# Substitutions in a nanobody against a PepSY domain-containing protein

The target was a PepSY domain-containing protein from Bacillota.

Target sequence: MKNNNLYISPMQARTIALDEANVKNAEFNYQKISTTGDEKIYRLDFNTDYMDYCCYVDAKNGEVLGFDCCPSAA

Starting nanobody, numbered sequentially rather than by an antibody scheme: QVQLQESGGGLVAAGGSLRLSCAASGNISSDNIMGWYRQAPGKERELVASITSDGSTNYADSVKGRFTISRDNAKNTVYLAMASLKPEDTAVYYCAALGGMRLRVRKLVEAMWEYWGQGTQVTVSS

Predicted starting complex, target first:
Amino acid sequence: MKNNNLYISPMQARTIALDEANVKNAEFNYQKISTTGDEKIYRLDFNTDYMDYCCYVDAKNGEVLGFDCCPSAA
Amino acid sequence: QVQLQESGGGLVAAGGSLRLSCAASGNISSDNIMGWYRQAPGKERELVASITSDGSTNYADSVKGRFTISRDNAKNTVYLAMASLKPEDTAVYYCAALGGMRLRVRKLVEAMWEYWGQGTQVTVSS
């Protein structure tokens, strides 16, 4: 069985981050995977025309651990 | 790069007090979360206290009422005032920071912390 993946994919993490930001699409500028023991976290930085976003997603269950947005400079 | 520098550790008798400091230097966002972890010999590293840039604090149950975390945002410095120290508080204490952007943290896990200090030893003699 190949569907017993313990971690969500990078694309699933992007989808979760877009849903949290309530936007349909964005430019993803940075994606980092951090691990400590069996913890795995995606950090996703992305933007639209007017907003910069940062989202932390738990790779095990897709939970949003942290989220931030601010107006883009110029 | 962000660098964290701890100070204030040392040897103290049980019942005594210490104040740890951690100064952050480099390009860190003013909206950040700073905290203290500790690791006793043979144990896993544990969160002791955390504080957001707007002053919201969280404490481990084992230190509530004895330890106080505070910060000076102008200096990008976090403090841990430790009172009523017990031998079980003996550990290396690590400063940590999570930042670079303004964050609304919903659940704080160890893997999220991006910057770590080198640690400072606190030894509480019986």

All structures and binding outcomes described here were computed, and none was measured.

Mutant 1. Predicted affinity following V109→L, in the binder's CDR3 loop, turned out higher than that of the starting design. Valine had rested against target E39, whereas the longer leucine also reached I41 and L65, and binder A111 gained contact with target T35. Covering more of these nonpolar strand residues probably helped. This mutant became the parent sequence, meaning the best design so far and the basis for further substitutions.

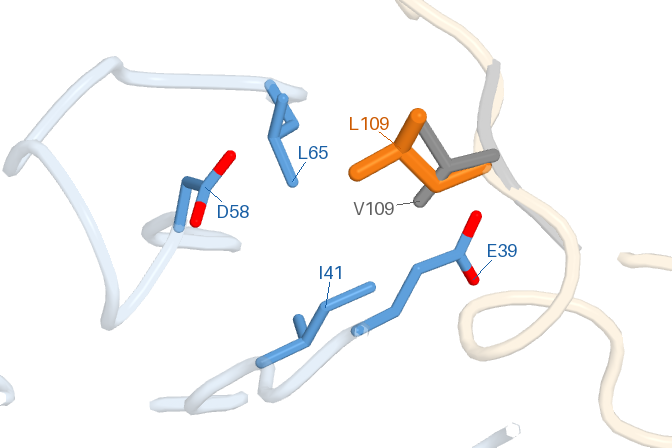
V109→L near target E39, I41, D58 and L65, with the old side chain gray, the new one orange and target residues blue. Dashes in these pictures mark polar contacts in a single prediction; only those that persist from model to model count as bonds in the text.

Mutant 2. With L109→P + E114→D, modelled binding appeared diminished. Proline still touched target I41 and L65 but lost E39, and binder E110 lost its backbone hydrogen bond to E39. Binder M112 also came away from target I41. D114 kept the salt bridge to target R43 and added a hydrogen bond to Y56. Proline's rigid ring may have distorted the loop, though neither substitution was tested alone. Both were dropped.

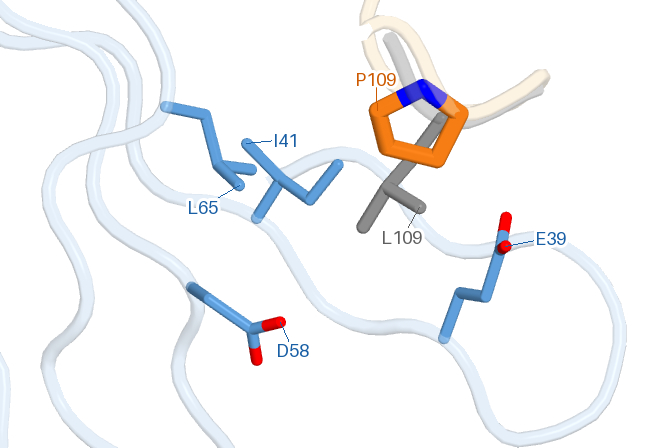
L109→P beside target E39, I41, D58 and L65.

Mutant 3. The prediction for L109→M was essentially no change in binding. Methionine retained leucine's contacts with target E39, I41 and L65 and extended to D58. A flexible nonpolar chain apparently served about as well as a branched one, with little to gain from touching a charged aspartate. The parent sequence kept leucine.

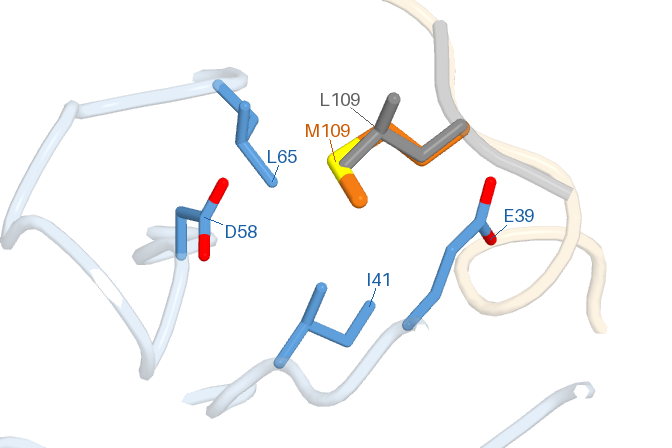
L109→M beside target E39, I41, D58 and L65.

Mutant 4. Following V105→P, computed affinity increased relative to the parent sequence. Proline, like valine, only grazed target L65 and G66, but its neighbors rearranged. Binder M101 gained contact with target Y56 and G66, while binder L103 left those residues and F67. The backbone of binder G99 also gained a hydrogen bond to target R43. Proline may therefore have helped by shaping the loop, and it was carried forward.

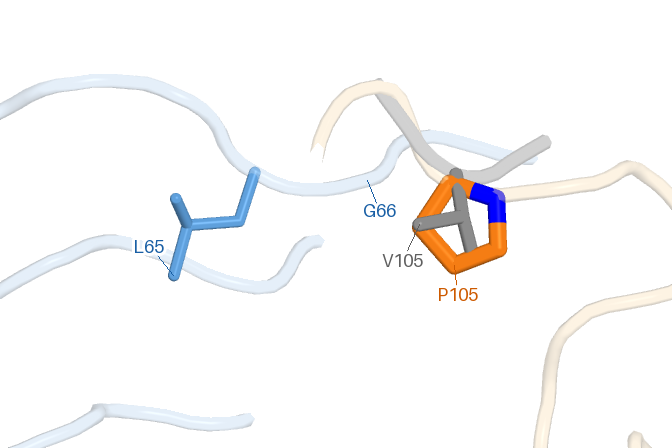
V105→P with target L65 and G66.

Mutant 5. After R106→Y + E114→V, the target was expected to be bound far more weakly than by the parent sequence. Tyrosine preserved the backbone pairing with target L65 and lay against V64 and L65, but offered E20 a hydrogen bond in place of a salt bridge. Valine gave up the salt bridge between binder E114 and target R43. Lost charge pairing was a plausible cause, although the blame could not be apportioned. Neither substitution was kept.

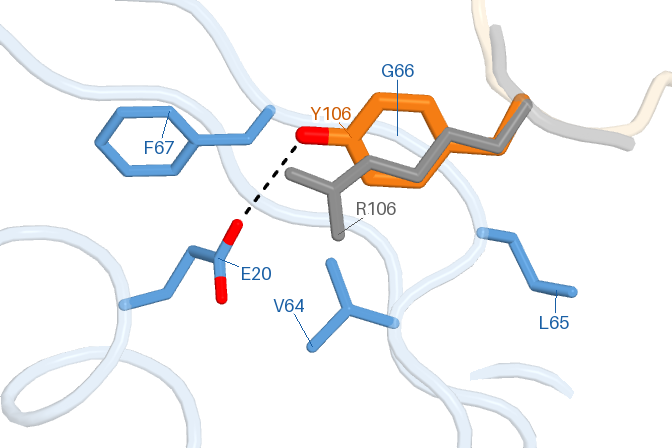
R106→Y among target E20, V64, L65, G66 and F67.

Mutant 6. In the G100→L + R106→G mutant, predicted recognition of the target was much poorer. Leucine settled against target Y56 and G66, where glycine had made only glancing contacts nearby. Position 106, however, lost both its salt bridge to target E20 and its backbone pairing with L65. Binder R104 took over those partners, while binder R102 lost its salt bridge to target D68. The loop seemed to have slipped along the target strand, and the pair was discarded.

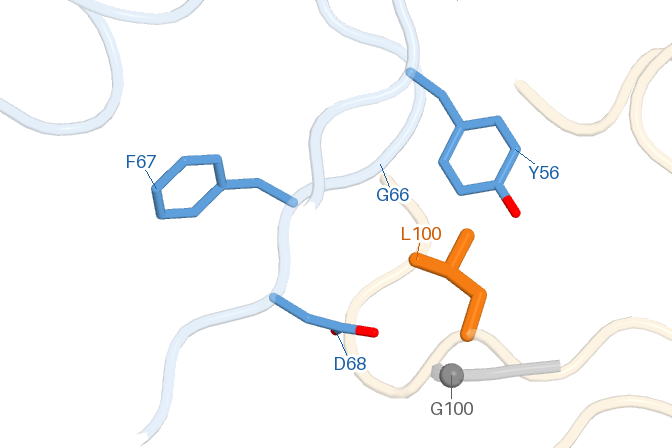
G100→L near target Y56, G66, F67 and D68, with the old binder overlaid on the new pose.

Mutant 7. Modelled affinity following G99→Q + L109→N turned out far lower. Glutamine preserved the backbone hydrogen bond to target R43 but not the one to Y56. Asparagine bonded to target E39 and touched I41, yet left L65, and the backbones of binder E110 and A111 lost their hold on E39. A polar side chain probably suited leucine's site poorly, though Q99 may have contributed. The parent sequence stood.

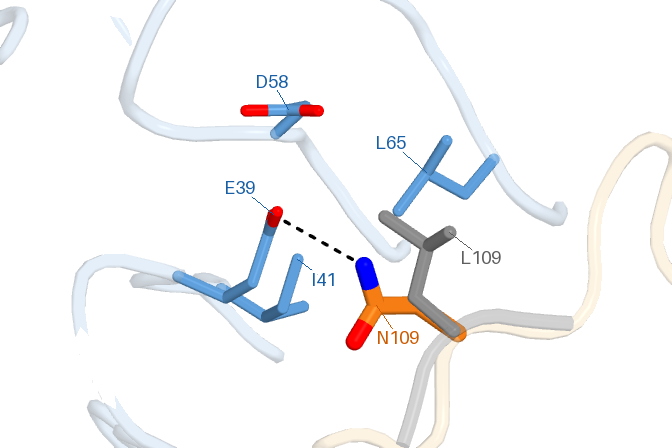
L109→N beside target E39, I41, D58 and L65.

Mutant 8. In the presence of M101→F, predicted binding appeared enhanced. Methionine had lain across target Y56, G66, F67 and D68, and phenylalanine covered the same surface while adding C54. A flat, rigid ring plausibly fitted well here, with aromatic neighbors and the open space above a glycine. F101 joined the parent sequence.

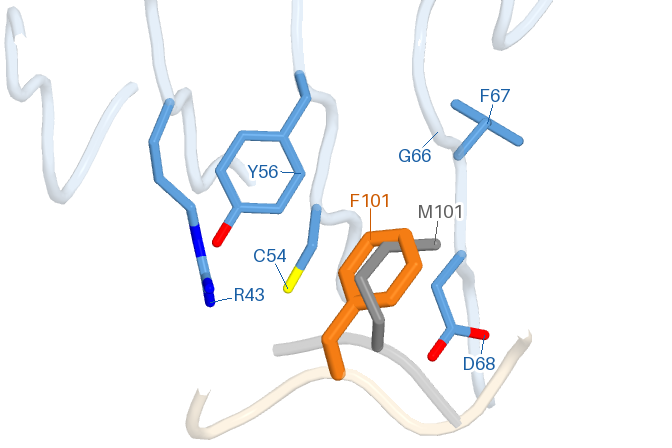
M101→F among target R43, C54, Y56, G66, F67 and D68.

Mutant 9. The computed verdict on F101→M + L103→A was a loss of binding. Restoring methionine removed the contact with target C54, and alanine scarcely reached D68, which leucine had leaned on. Binder G100 lost its backbone bond to target R43, although binder E114 gained a salt bridge there. The result agreed with the preference for phenylalanine just seen, leaving alanine's own effect uncertain. Neither substitution was retained.

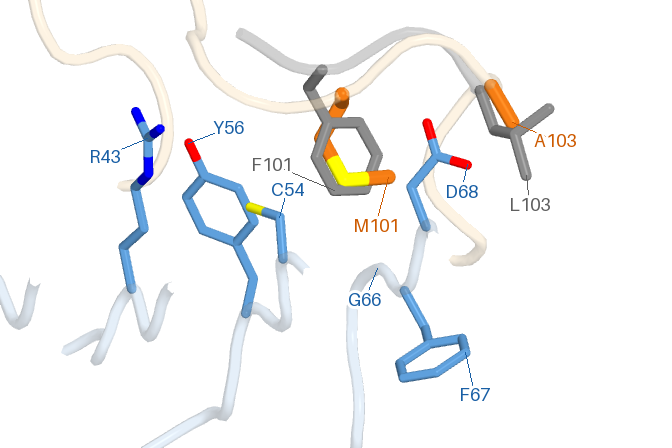
F101→M + L103→A with target R43, C54, Y56, G66, F67 and D68.

Mutant 10. Following W113→M, predicted affinity stayed near that of the parent sequence. Neither side chain made lasting contact with the target, which probably explained why removing so large a ring mattered so little. Tryptophan remained.

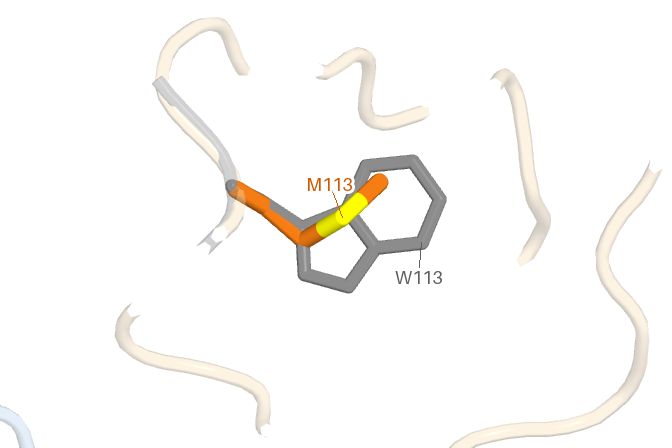
W113→M, with no target residue close enough to be drawn.

Mutant 11. After G99→I, the target was expected to be bound about as well as by the parent sequence. Both residues hydrogen-bonded to target R43 through the backbone, an interaction that needs no particular side chain. There seemed to be room for isoleucine, but it found no new partner and was not adopted.

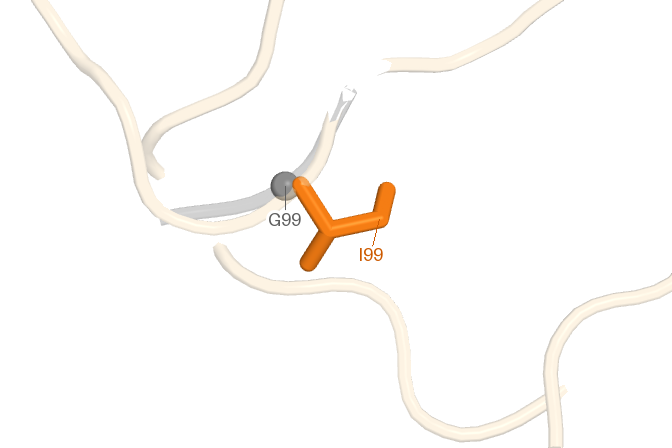
G99→I, with no target residue near enough to be shown.

Mutant 12. In the L103→V mutant, modelled recognition of the target was essentially intact. Valine rested against target D68 as leucine had, suggesting that a shorter branched chain was enough for this contact. The parent sequence kept leucine.

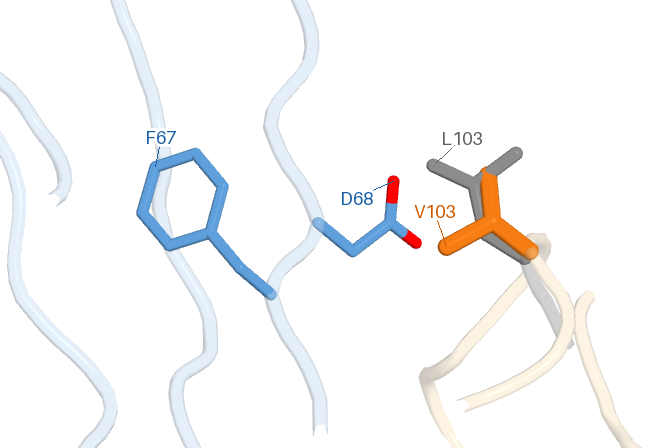
L103→V next to target F67 and D68.

Mutant 13. Computed affinity following R102→S turned out lower. Arginine had lain along target D68, formed a salt bridge with it and hydrogen-bonded to the backbone of C69. Serine kept the backbone bond to D68 and made a hydrogen bond of its own to that residue, but lost the rest. A small neutral group apparently could not replace arginine's charge and reach, so R102 stayed.

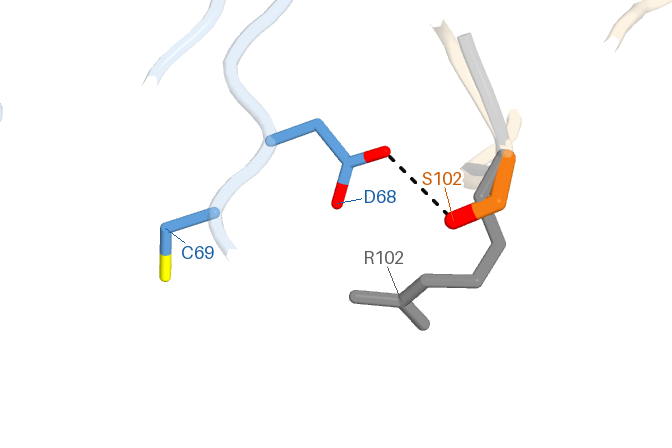
R102→S next to target D68 and C69.

Mutant 14. With F101→N, predicted binding appeared greatly diminished. Asparagine held none of the ring's contacts with target C54, Y56, G66, F67 and D68. Binder L98 also left Y56, and the backbones of binder G99 and G100 released target R43. Binder L103 moved onto target Y56 and G66 without rescuing the design. This suggested that a large nonpolar residue at 101 anchored the surrounding loop, and phenylalanine was retained.

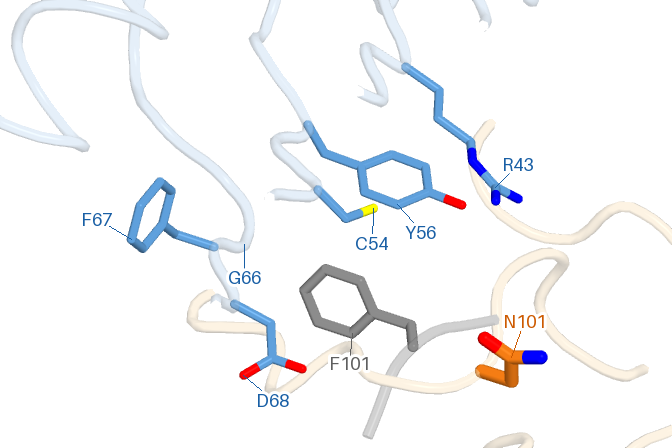
F101→N among target R43, C54, Y56, G66, F67 and D68.

Mutant 15. The prediction for R102→T + M112→L was a large loss of binding. The mutant could not be placed reliably on the target, so no new contacts could explain the result. In the parent sequence, R102 had paired with target D68, and M112 had nestled against target I41, Y56 and L65. Removing the arginine had already proved costly with serine, but leucine's share remained unknown. Both substitutions were dropped.

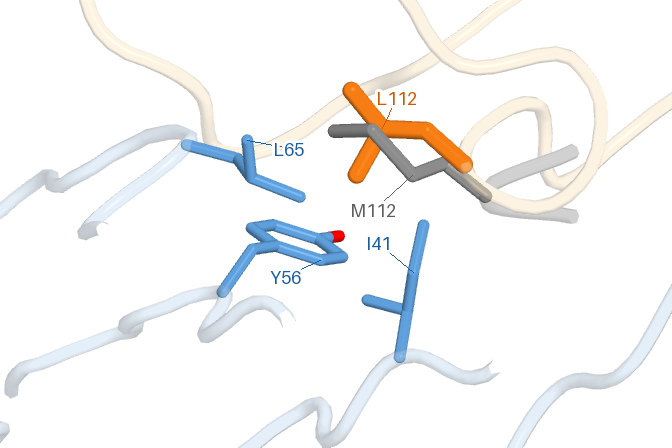
M112→L with target I41, Y56 and L65.

Mutant 16. Following K107→R, modelled affinity was roughly maintained relative to the parent sequence. Arginine preserved the salt bridge to target E63, along with the backbone pairing and packing at L65. Either long, positive side chain seemed able to do this job, and lysine stayed in place.

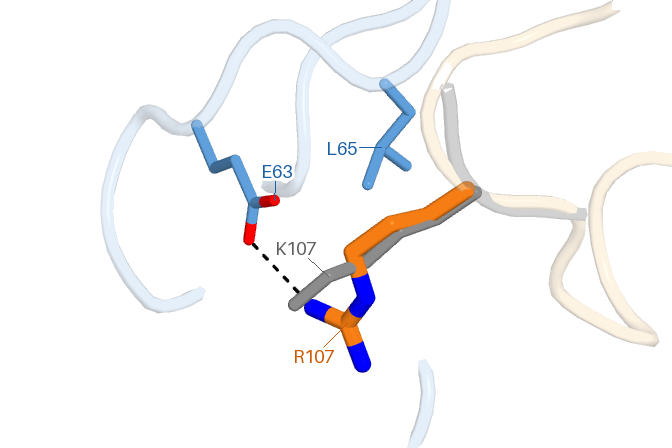
K107→R beside target E63 and L65.

Mutant 17. After G99→L + E110→M, the target was expected to be bound better than by the parent sequence. The contacts did not show why. L99 kept the backbone bond to target R43, M110 still touched T36 and bonded to E39 through its backbone, and binder K107 lost some packing against target E63. Removing a negative charge near E39 or stiffening the loop by replacing glycine might have helped. The substitutions were carried forward together, with neither individually credited.

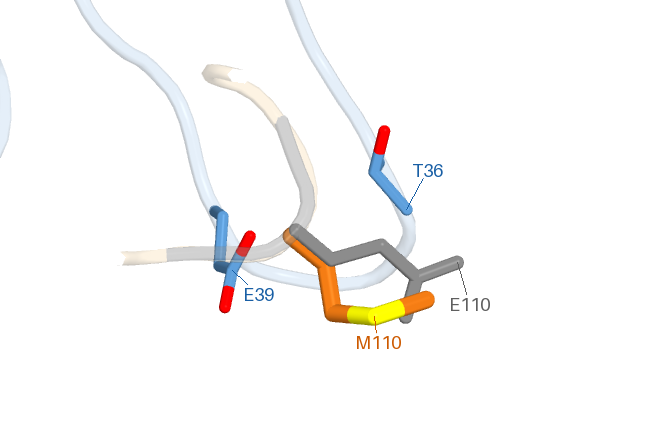
E110→M beside target T36 and E39.

Mutant 18. In the W113→F + E114→D mutant, computed recognition of the target was about the same. Position 113 still had no stable partner on the target. Aspartate formed a salt bridge with target K32, which glutamate had only brushed. Exposed charge pairs compete with water and often add little, as may have happened here. Neither substitution was adopted.

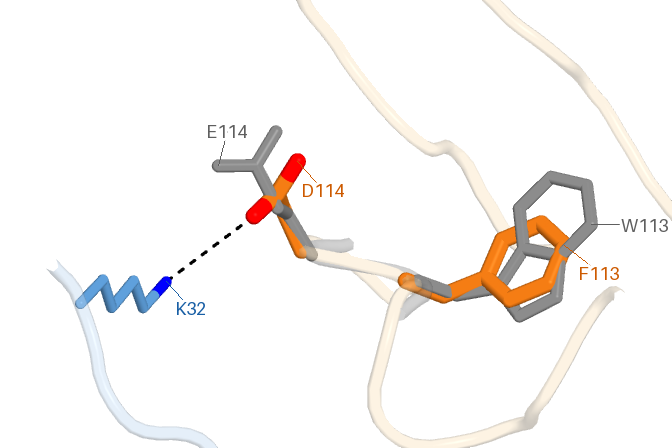
W113→F + E114→D with target K32.

Mutant 19. Predicted affinity following R106→I turned out lower. Isoleucine maintained the backbone pairing with target L65 but could not form arginine's salt bridge to E20, on a target helix. As a lone substitution, it supported what mutants 5 and 6 had suggested about the value of this charge pair. Arginine was kept.

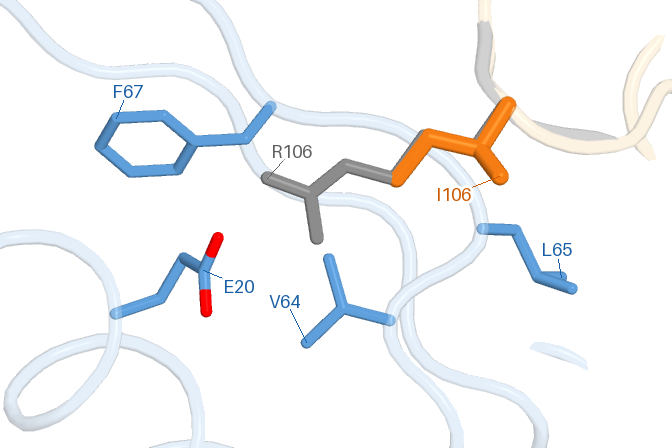
R106→I among target E20, V64, L65 and F67.

The best design overall was mutant 17, which carried G99→L + M101→F + V105→P + V109→L + E110→M. It was predicted to bind far better than the starting nanobody, with a confidently modelled interface.

Final sequence: QVQLQESGGGLVAAGGSLRLSCAASGNISSDNIMGWYRQAPGKERELVASITSDGSTNYADSVKGRFTISRDNAKNTVYLAMASLKPEDTAVYYCAALLGFRLRPRKLLMAMWEYWGQGTQVTVSS

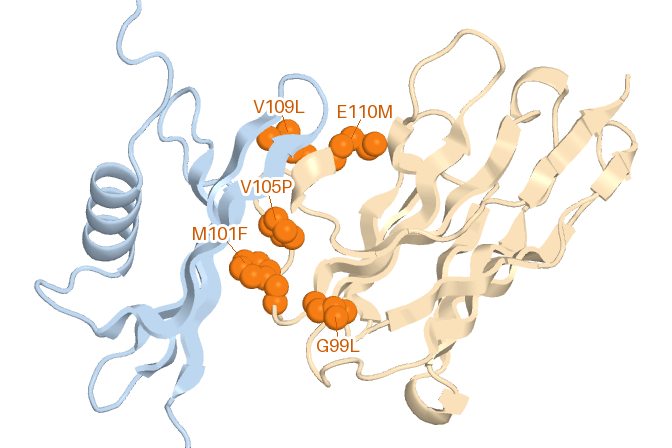
The final complex, with the target pale blue, the binder pale orange and side chains that differ from the start as orange spheres.

The predictions favored a CDR3 loop that laid nonpolar side chains across the target's strands. Phenylalanine did best at binder position 101, over target C54, Y56, G66 and F67. Position 109 suited leucine or methionine, long enough to reach target L65, while binder M112, never varied alone, covered target I41, Y56 and L65. Proline was preferred to valine at 105, and L99 with M110 helped as a pair.

Around this nonpolar center, the predictions favored positive binder residues facing acidic target residues: R102 with D68, R106 with E20, and lysine or arginine at 107 with E63. Hydrogen bonds from the binder's backbone completed the interface, linking positions 99 and 100 to target R43, 102 and 103 to D68, 106 and 107 to L65, and 110 and 111 to E39. Binder positions 99, 103, 113 and 114 tolerated some variation.

The changes to avoid, by these predictions, were a small polar residue at 101 and the loss of arginine at 102 or 106. Proline or asparagine at 109 also looked unfavorable, although each was tried only alongside another substitution.